Designing a helical minibinder against a ZPR1-type domain

A protein face built from strands and loops poses a mixed chemical problem: its nonpolar side chains need covering, while any charges and backbone groups buried with them need partners to replace water. The target here was the zinc finger ZPR1-type domain-containing protein of Ignisphaera aggregans, and the binder was a helical protein of 78 residues. All structures and binding effects were computed, not measured, and may be mistaken.

Target sequence: MYHQSISLLSKQTILCPKCRNEAEITISEYSTQYEDIVIVSLKCSYCGHRKSDIIPIISESIEKCIEVEVKRPEDLNTLLYIPQDTTISIPEIGIEVDFRELTLGSYVTIDGILLEIAEKTRIICSDQKLADSCTSILQIFNDIFSGNIKPLTIRLTNPYGGVRVVNTYRENYRKKC

Starting binder: MENSESREKEEAKKRIVRRFKKFLKSEESVELFEKMLDKMTIRELNAFYAIAIAAYGGKPTEEDINELVRRILEESRQ

Here is the predicted structure of the unmutated complex.
């Protein structure tokens, strides 16, 4: 039986990373069905700098590389925690991206990652100089989202570790890659 | 068997040291950092980690680290 709850909200002051005036940070802890998290909200009234993030409380994974196999529809629902400085690669189609460029939160599903990569690929492929080289890649994404999944490997690497599978419905990943 | 609260604190401290010691300029600074973390509760350690990631993008300067440590310890003692 899982129980979601808010635990103690606290406030902290820091020097604003943008302007160095006093800024306020609000910290809220939550217990979820998967793991305990902290929601952080930074607000600087001097320069208007704002930042929010969701940080896991649990012992950080030391794994620097995880590969997730996508070959069934339920694999698309695999939930990951991905530090923002992670590299994502899909070797079968030669794609490599910096996770920060996807503009996604660190808790993300495989299908969320693939949708963002597909959108960026579509933009690149609209450039006539590159259009013929990426048509087959776009078809692979279309097939996946229509349920005709060609097997792909989603490789997540981070030199500081921290990548991990939060929830999955199959034994569809491996570590130490 | 070890106390689960003590184990949680040790793991939180290890996470912090592993992630941030490279931003400290000397082994002496790392040793001081570790000693200051020993003074924190598990909740303060979690707060330090979360703030360092969220506010500084996980790349605080040594000054940022020292100031955050000081602020957390001072406010908890009020």
């Amino acid at each position: 039986m899982y129980h979601q709850s808010i635990s103690l909200l606290s406030k902290q002051t820091i020097l604003c990373p943008k302007c160095r005036n006093e800024a306020e940070i609000t910290i809220s802890e939550y217990s979820t069905q998967y793991e305990d998290i902290v929601i952080v909200s930074l607000k600087c009234s001097y320069c208007g700098h704002r930042k929010s993030d969701i940080i896991p409380i649990i012992s950080e994974s030391i794994e620097k590389c995880i590969e997730v196999e996508v070959k069934r529809p339920e694999d698309l629902n695999t939930l990951l925690y991905i530090p923002q400085d992670t590299t994502i690669s899909i070797p079968e189609i030669g794609i490599e991206v910096d996770f920060r460029e996807l503009t996604l939160g660190s808790y993300v599903t495989i299908d969320g990652i693939l949708l963002e990569i597909a959108e960026k690929t579509r933009i690149i492929c609209s450039d006539q100089k590159l259009a013929d080289s990426c048509t087959s890649i776009l078809q692979i994404f279309n097939d996946i989202f229509s349920g005709n999944i060609k097997p792909l490997t989603i490789r997540l690497t981070n030199p500081y570790g921290g990548v991990r599978v939060v929830n999955t419905y199959r034994e569809n990943y491996r570590k130490k890659c | 068997m070890e106390n689960s609260e003590s184990r949680e604190k040790e793991e939180a401290k290890k996470r912090i040291v592993r992630r941030f010691k490279k931003f400290l300029k000397s082994e002496e600074s790392v040793e001081l950092f570790e000693k200051m973390l020993d003074k924190m509760t598990i909740r303060e350690l979690n707060a330090f980690y979360a703030i360092a990631i969220a506010a500084y993008g996980g790349k605080p300067t040594e000054e940022d680290i020292n100031e955050l440590v000081r602020r957390i310890l001072e406010e908890s003692r009020q």

Initially, the binder's helix 3 lay across the target's nonpolar strand residues, flanked by helices 1 and 4. Each round made substitutions in the best design so far.

Round 1 changed Asn46 to Gln and Ala55 to Val, both in helix 3, and computed binding stayed about level. Gln46 reached the target's Ile58 and Val55 met its Leu42, but the binder's Ala50 and Tyr56 lost contacts, perhaps offsetting the gains. The starting design was retained.

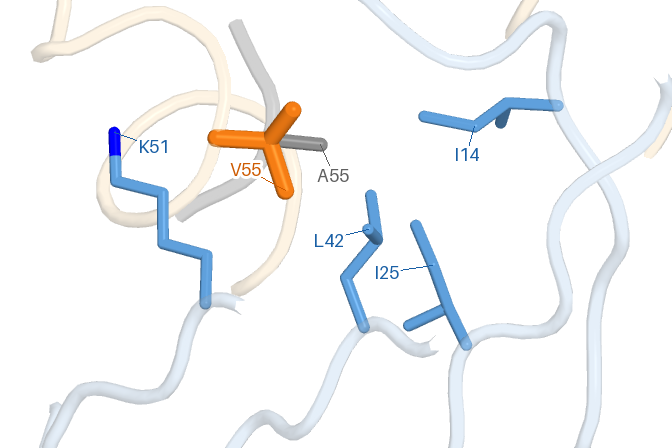
Ala55 to Val near the target's Ile14, Ile25 and Leu42, with the old side chain gray, the new one orange and target residues blue. Throughout, dashed lines are the polar contacts of just the one model drawn; some don't hold up in repeat predictions, and the text doesn't count them.

Round 2 combined Ala47 to Leu with Tyr56 to Val in helix 3 and was predicted to impair binding severely. Ala47 had grazed the target's Ile27, and Tyr56 had rested on its Pro17. Crowding or loss of the ring might have been responsible, but the discarded variant could not be placed reliably on the target.

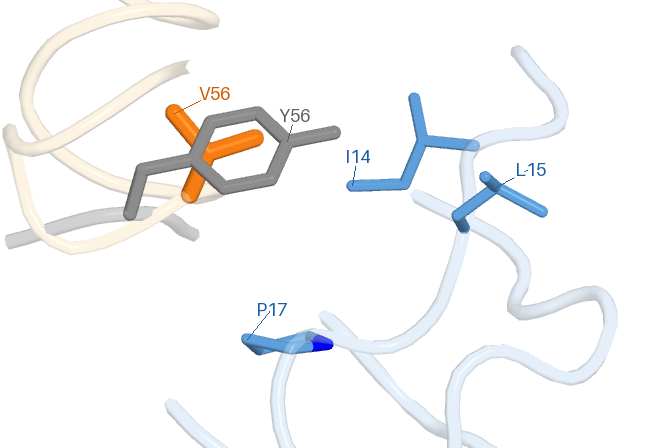
Tyr56 to Val beside the target's Ile14, Leu15 and Pro17.

In round 3, Arg15 to Leu, Ile72 to Val and Glu75 to Arg left computed binding essentially unchanged. In helix 1, Leu15 traded arginine's backbone hydrogen bonds for nonpolar contact with the target's Ile58 and Ile62. In helix 4, Val72 remained peripheral, while Arg75 bonded to the backbone of the target's Lys11. None was kept.

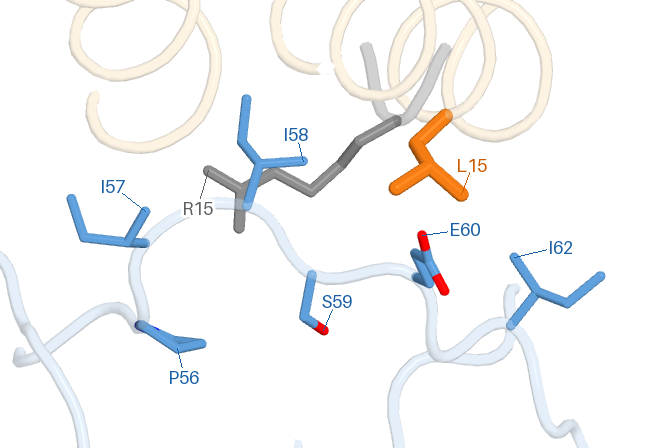
Arg15 to Leu along the target's Pro56 to Glu60 segment and Ile62.

Tyr56 to Phe and Lys59 to Leu, in round 4, were strongly disfavored by the calculation and dropped. The pair removed a hydroxyl from the ring lying on the target's Pro17 and a loop charge near its Arg100. Relieving that repulsion might have been expected to help, and no dependable complex emerged to explain the result.

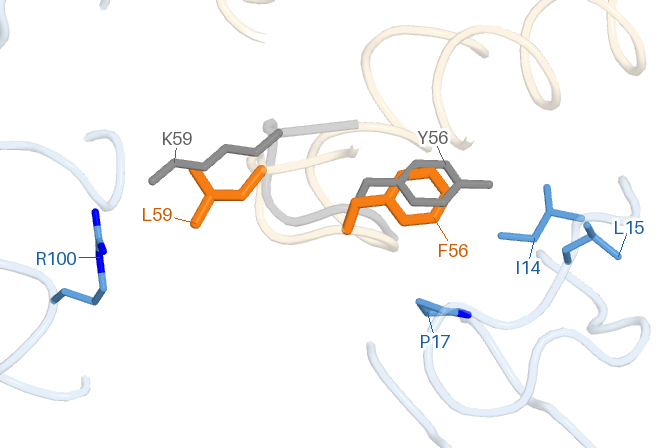
Tyr56 to Phe and Lys59 to Leu, with the target's Pro17 and Arg100.

Round 5 made Asp64 to Asn and Arg71 to Tyr in helix 4, and computed binding fell sharply. The original residues had formed salt bridges with the target's Arg20 and Glu22, respectively. Neutralizing both plausibly cost the helix its anchoring, although the rejected variant's position was too uncertain to tell.

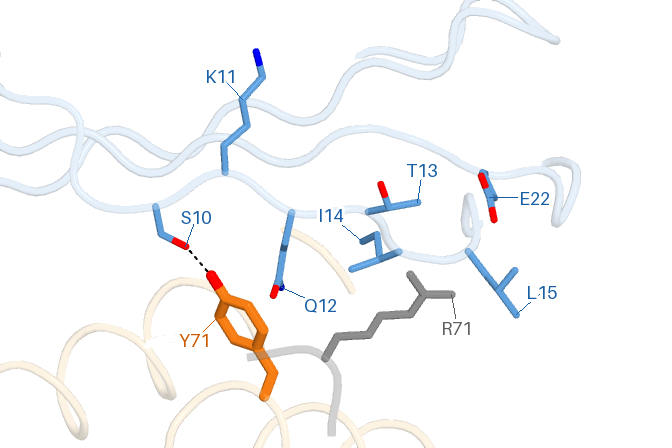
Arg71 to Tyr near the target's Thr13, Ile14 and Glu22.

Round 6 paired Asn46 to Gln with Glu75 to Lys and was predicted to improve binding. Where asparagine had only brushed the target's Ile57, the longer glutamine lay against Val38, Ile57 and Ile58 and hydrogen-bonded to the Ile58 backbone. Lys75 exchanged a bond to the target's Gln12 for one to its Lys11 backbone. Gln46 had brought no net gain alongside Val55, so neither substitution could take sole credit. This became the best design so far.

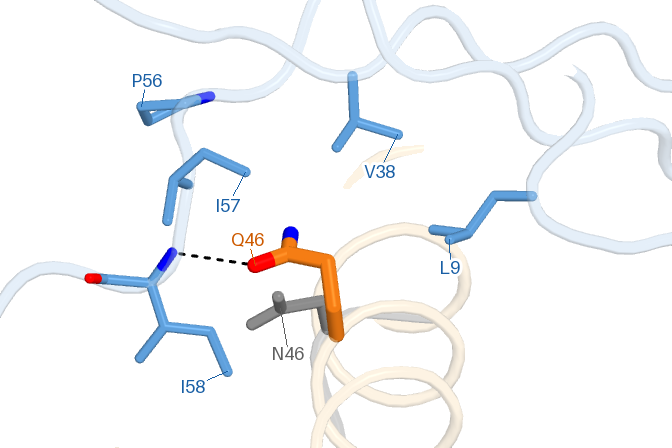
Asn46 to Gln beside the target's Val38, Ile57 and Ile58.

Computed binding dropped steeply in round 7, with Leu45 to Val, Ala47 to Gly and Ala50 to Pro. Only Ala50 had made substantial contact, with the target's Ile55. No credible complex was obtained, possibly because glycine and proline destabilized helix 3, and the variant was abandoned.

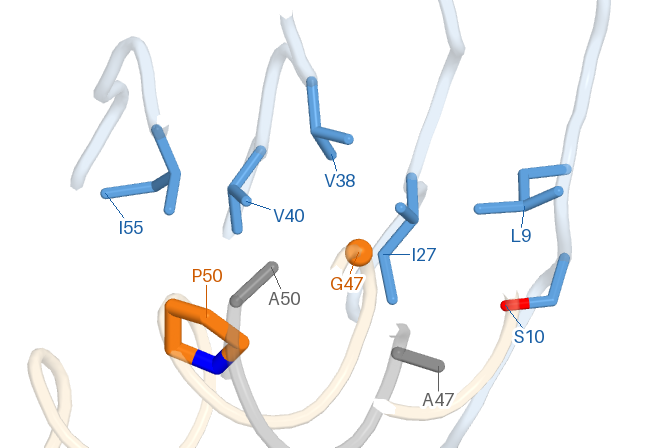
Ala50 to Pro and Ala47 to Gly, overlaid on the earlier design's pose, near the target's Ile27, Val38 and Ile55.

In round 8, Asp64 to Asn and Lys75 to Glu were disfavored by the calculation. Neutral Asn64 lost the salt bridge to the target's Arg20, and glutamate could not donate lysine's hydrogen bond to the target's Lys11 backbone. Either loss could have mattered, and both substitutions were set aside.

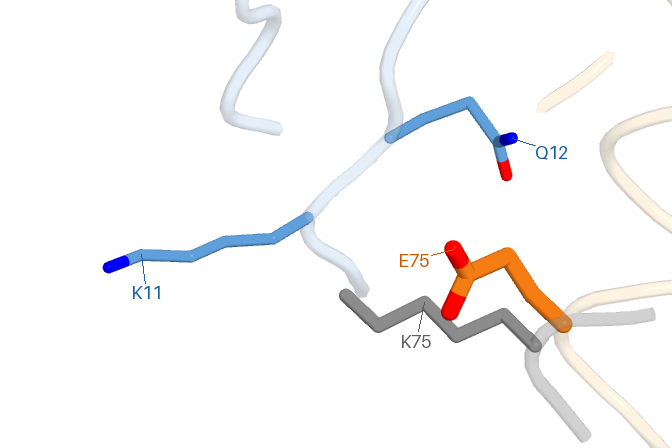
Lys75 to Glu beside the target's Lys11 and Gln12.

Round 9 introduced Ile53 to Met and Glu67 to Phe, and computed binding went up. Met53, in helix 3, kept contact with the target's Ile55 and extended to its Pro83. In helix 4, glutamate had met only the target's Leu15, whereas Phe67 also covered Thr13, Ile14 and Glu22. The added nonpolar burial apparently outweighed lost hydrogen bonds at the binder's Ala54 and Arg71. Both substitutions were carried forward.

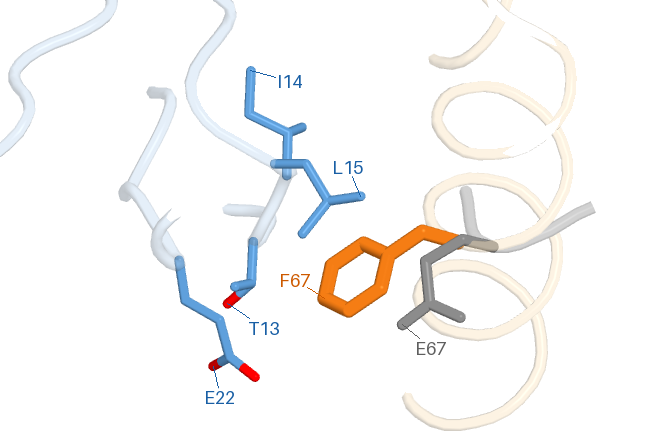
Glu67 to Phe against the target's Thr13, Ile14, Leu15 and Glu22.

Tyr49 to Leu, Gly57 to Ala and Lys75 to Tyr, in round 10, were predicted to impair binding. Leu49 no longer covered the target's Ile55 and Ile58 as the ring had, and Tyr75 gave up the backbone bond for contact with the target's Leu9. Ala57 reached the target's Arg100, seemingly without compensating, and none was adopted.

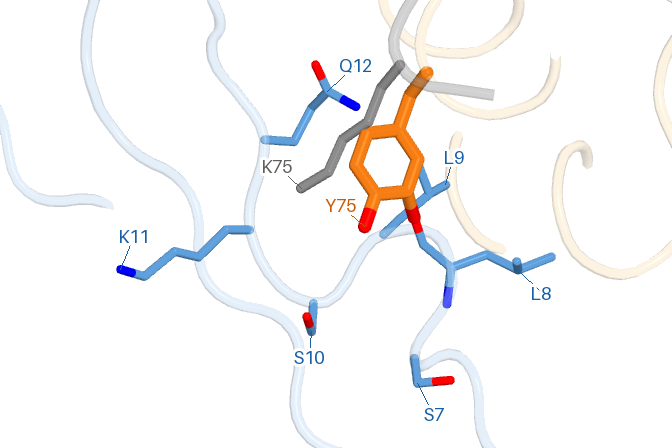
Lys75 to Tyr near the target's Leu9, Lys11 and Gln12.

Round 11, comprising Glu11 to Val, Lys22 to Arg and Lys59 to Arg, was favored by the calculation. In helix 1, Val11 met the target's Glu60, which glutamate may have repelled, while Arg22 preserved lysine's contacts with the target's Tyr160 and added a salt bridge to Asp85. Arg59, like lysine, stayed against the target's similarly charged Arg100. The three together gave the new best design so far.

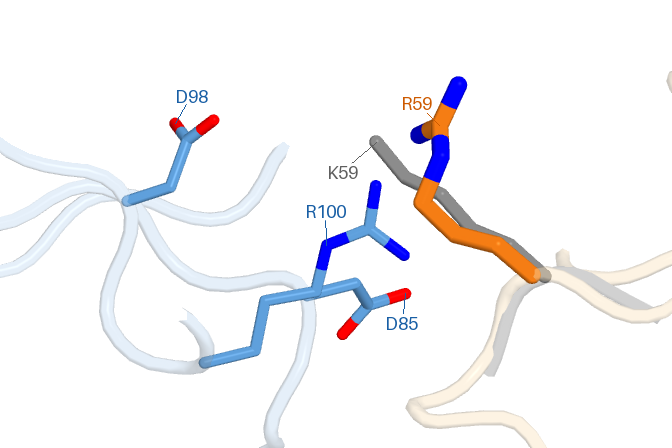
Lys59 to Arg near the target's Asp85, Asp98 and Arg100.

Round 12 tested Arg43 to Leu, Met53 to Tyr and Asp64 to Trp, which were predicted to impair binding greatly. Arg43 had been marginal, but Met53 had touched the target's Pro83 and Asp64 had paired with its Arg20. The bulky rings may not have fitted, though the modelled arrangement was too doubtful to show this. The variant was dropped.

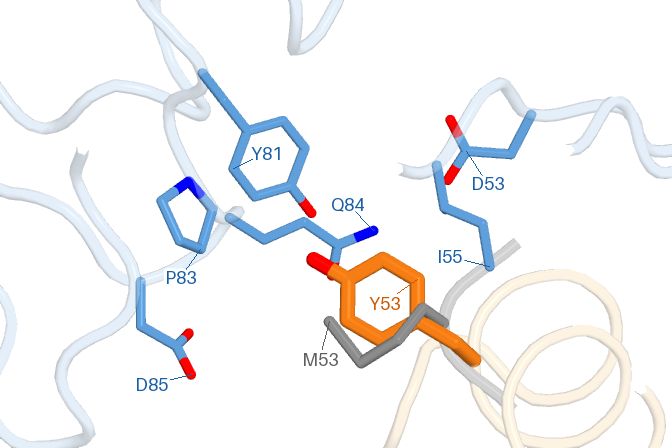
Met53 to Tyr near the target's Ile55, Tyr81 and Pro83.

With Arg22 to Ala, Ala50 to Glu and Arg71 to Ala in round 13, computed binding went far down. The alanines forfeited salt bridges to the target's Asp85 and Glu22, and Ala22 also lost its Tyr160 contacts. Glu50 still lay against the target's Val38 and Ile55, where burying a charge was probably costly. All were rejected.

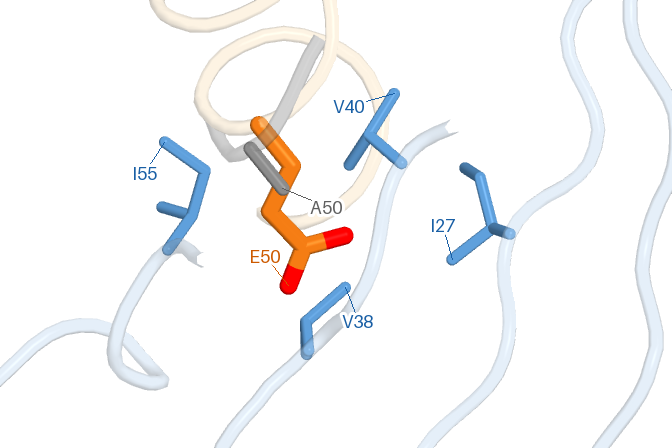
Ala50 to Glu among the target's Ile27, Val38, Val40 and Ile55.

The calculation heavily disfavored round 14, Arg19 to Phe with Phe67 to Gly. In helix 1, Phe19 still met the target's Tyr160 but lost arginine's salt bridge to Asp85 and hydrogen bond to the Gly161 backbone. Gly67 uncovered the patch around the target's Leu15 and may have loosened helix 4. Neither was retained.

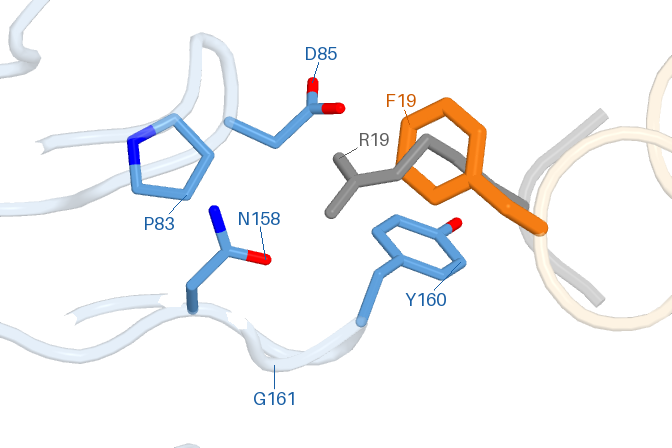
Arg19 to Phe beside the target's Asp85, Tyr160 and Gly161.

Round 15 made Gln46 to Asn, Ala54 to Val and Lys75 to Leu, and computed binding went down. Asn46 and Leu75 lost the hydrogen bonds to the target's backbone, and helix 1 lost contact with the target's Ile58. Val54 added contacts with the target's Ser52 and Asp53, perhaps crowding that strand. The best design so far stood.

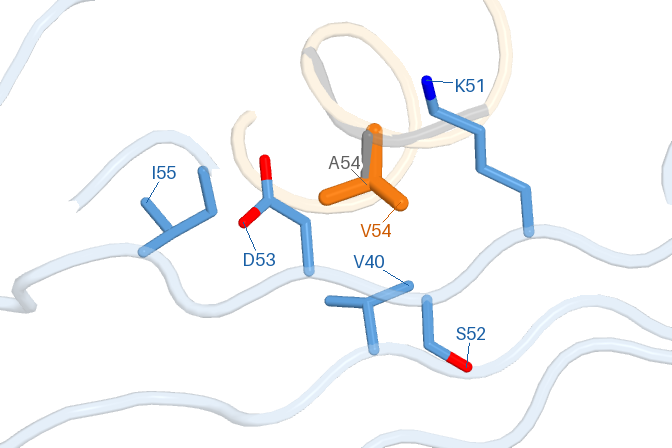
Ala54 to Val near the target's Val40, Ser52, Asp53 and Ile55.

Glu63 to Met and Lys75 to Glu, in round 16, made little difference to computed binding and were not kept. Met63, in helix 4, preserved contact with the target's Leu15 but lost the Arg20 salt bridge, while Glu75 found new hydrogen bonds to the target's Thr13. This tolerance of Glu75 hinted that Asn64 had been the liability in round 8, although the backgrounds differed.

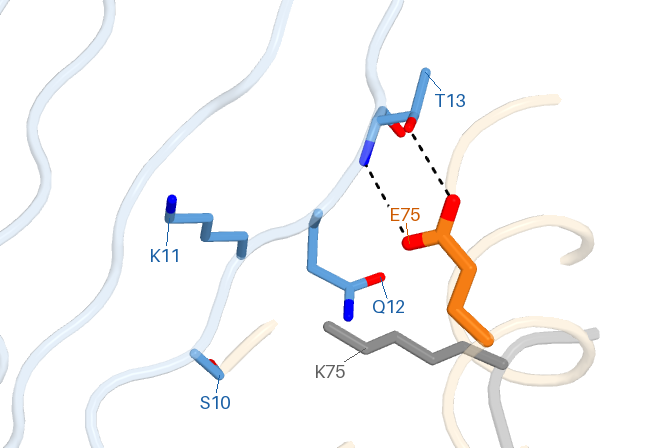
Lys75 to Glu near the target's Lys11, Gln12 and Thr13.

The best design overall came from round 11 and carried Val11, Arg22, Gln46, Met53, Arg59, Phe67 and Lys75. It was predicted to bind far better than the start, with a confidently modelled interface.

Final binder: MENSESREKEVAKKRIVRRFKRFLKSEESVELFEKMLDKMTIRELQAFYAIAMAAYGGRPTEEDINFLVRRILEKSRQ

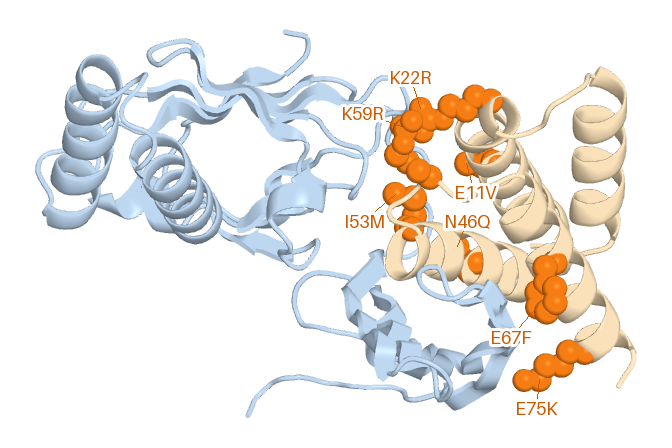
The final complex, with the target pale blue, the binder pale orange and side chains differing from the start as orange spheres.

Because substitutions were always grouped, individual preferences remained inferences. At the center, the predictions favored an intact, largely nonpolar helix 3: small Ala50 and Ala54 over the target's Val38, Val40 and Ile55, Ile51 against its Ile25 and Ile27, flexible Met53 at its Pro83, and tyrosines at binder positions 49 and 56. They also favored Gln46 reaching the target's Ile58 backbone and aromatic Phe67 covering its Thr13 to Leu15 stretch.

Around this core, the predictions favored complementary charges: Arg19 and Arg22 facing the target's Asp85 and Tyr160, Asp64 facing its Arg20, and Arg71 facing its Glu22. Binder position 75 accommodated several polar residues able to hydrogen-bond to the nearby strand. The calculation disfavored variants that put glycine, proline or a buried charge into helix 3, enlarged its alanines at 47 or 54, replaced its tyrosines, or removed the salt bridges at binder positions 19, 22, 64 and 71.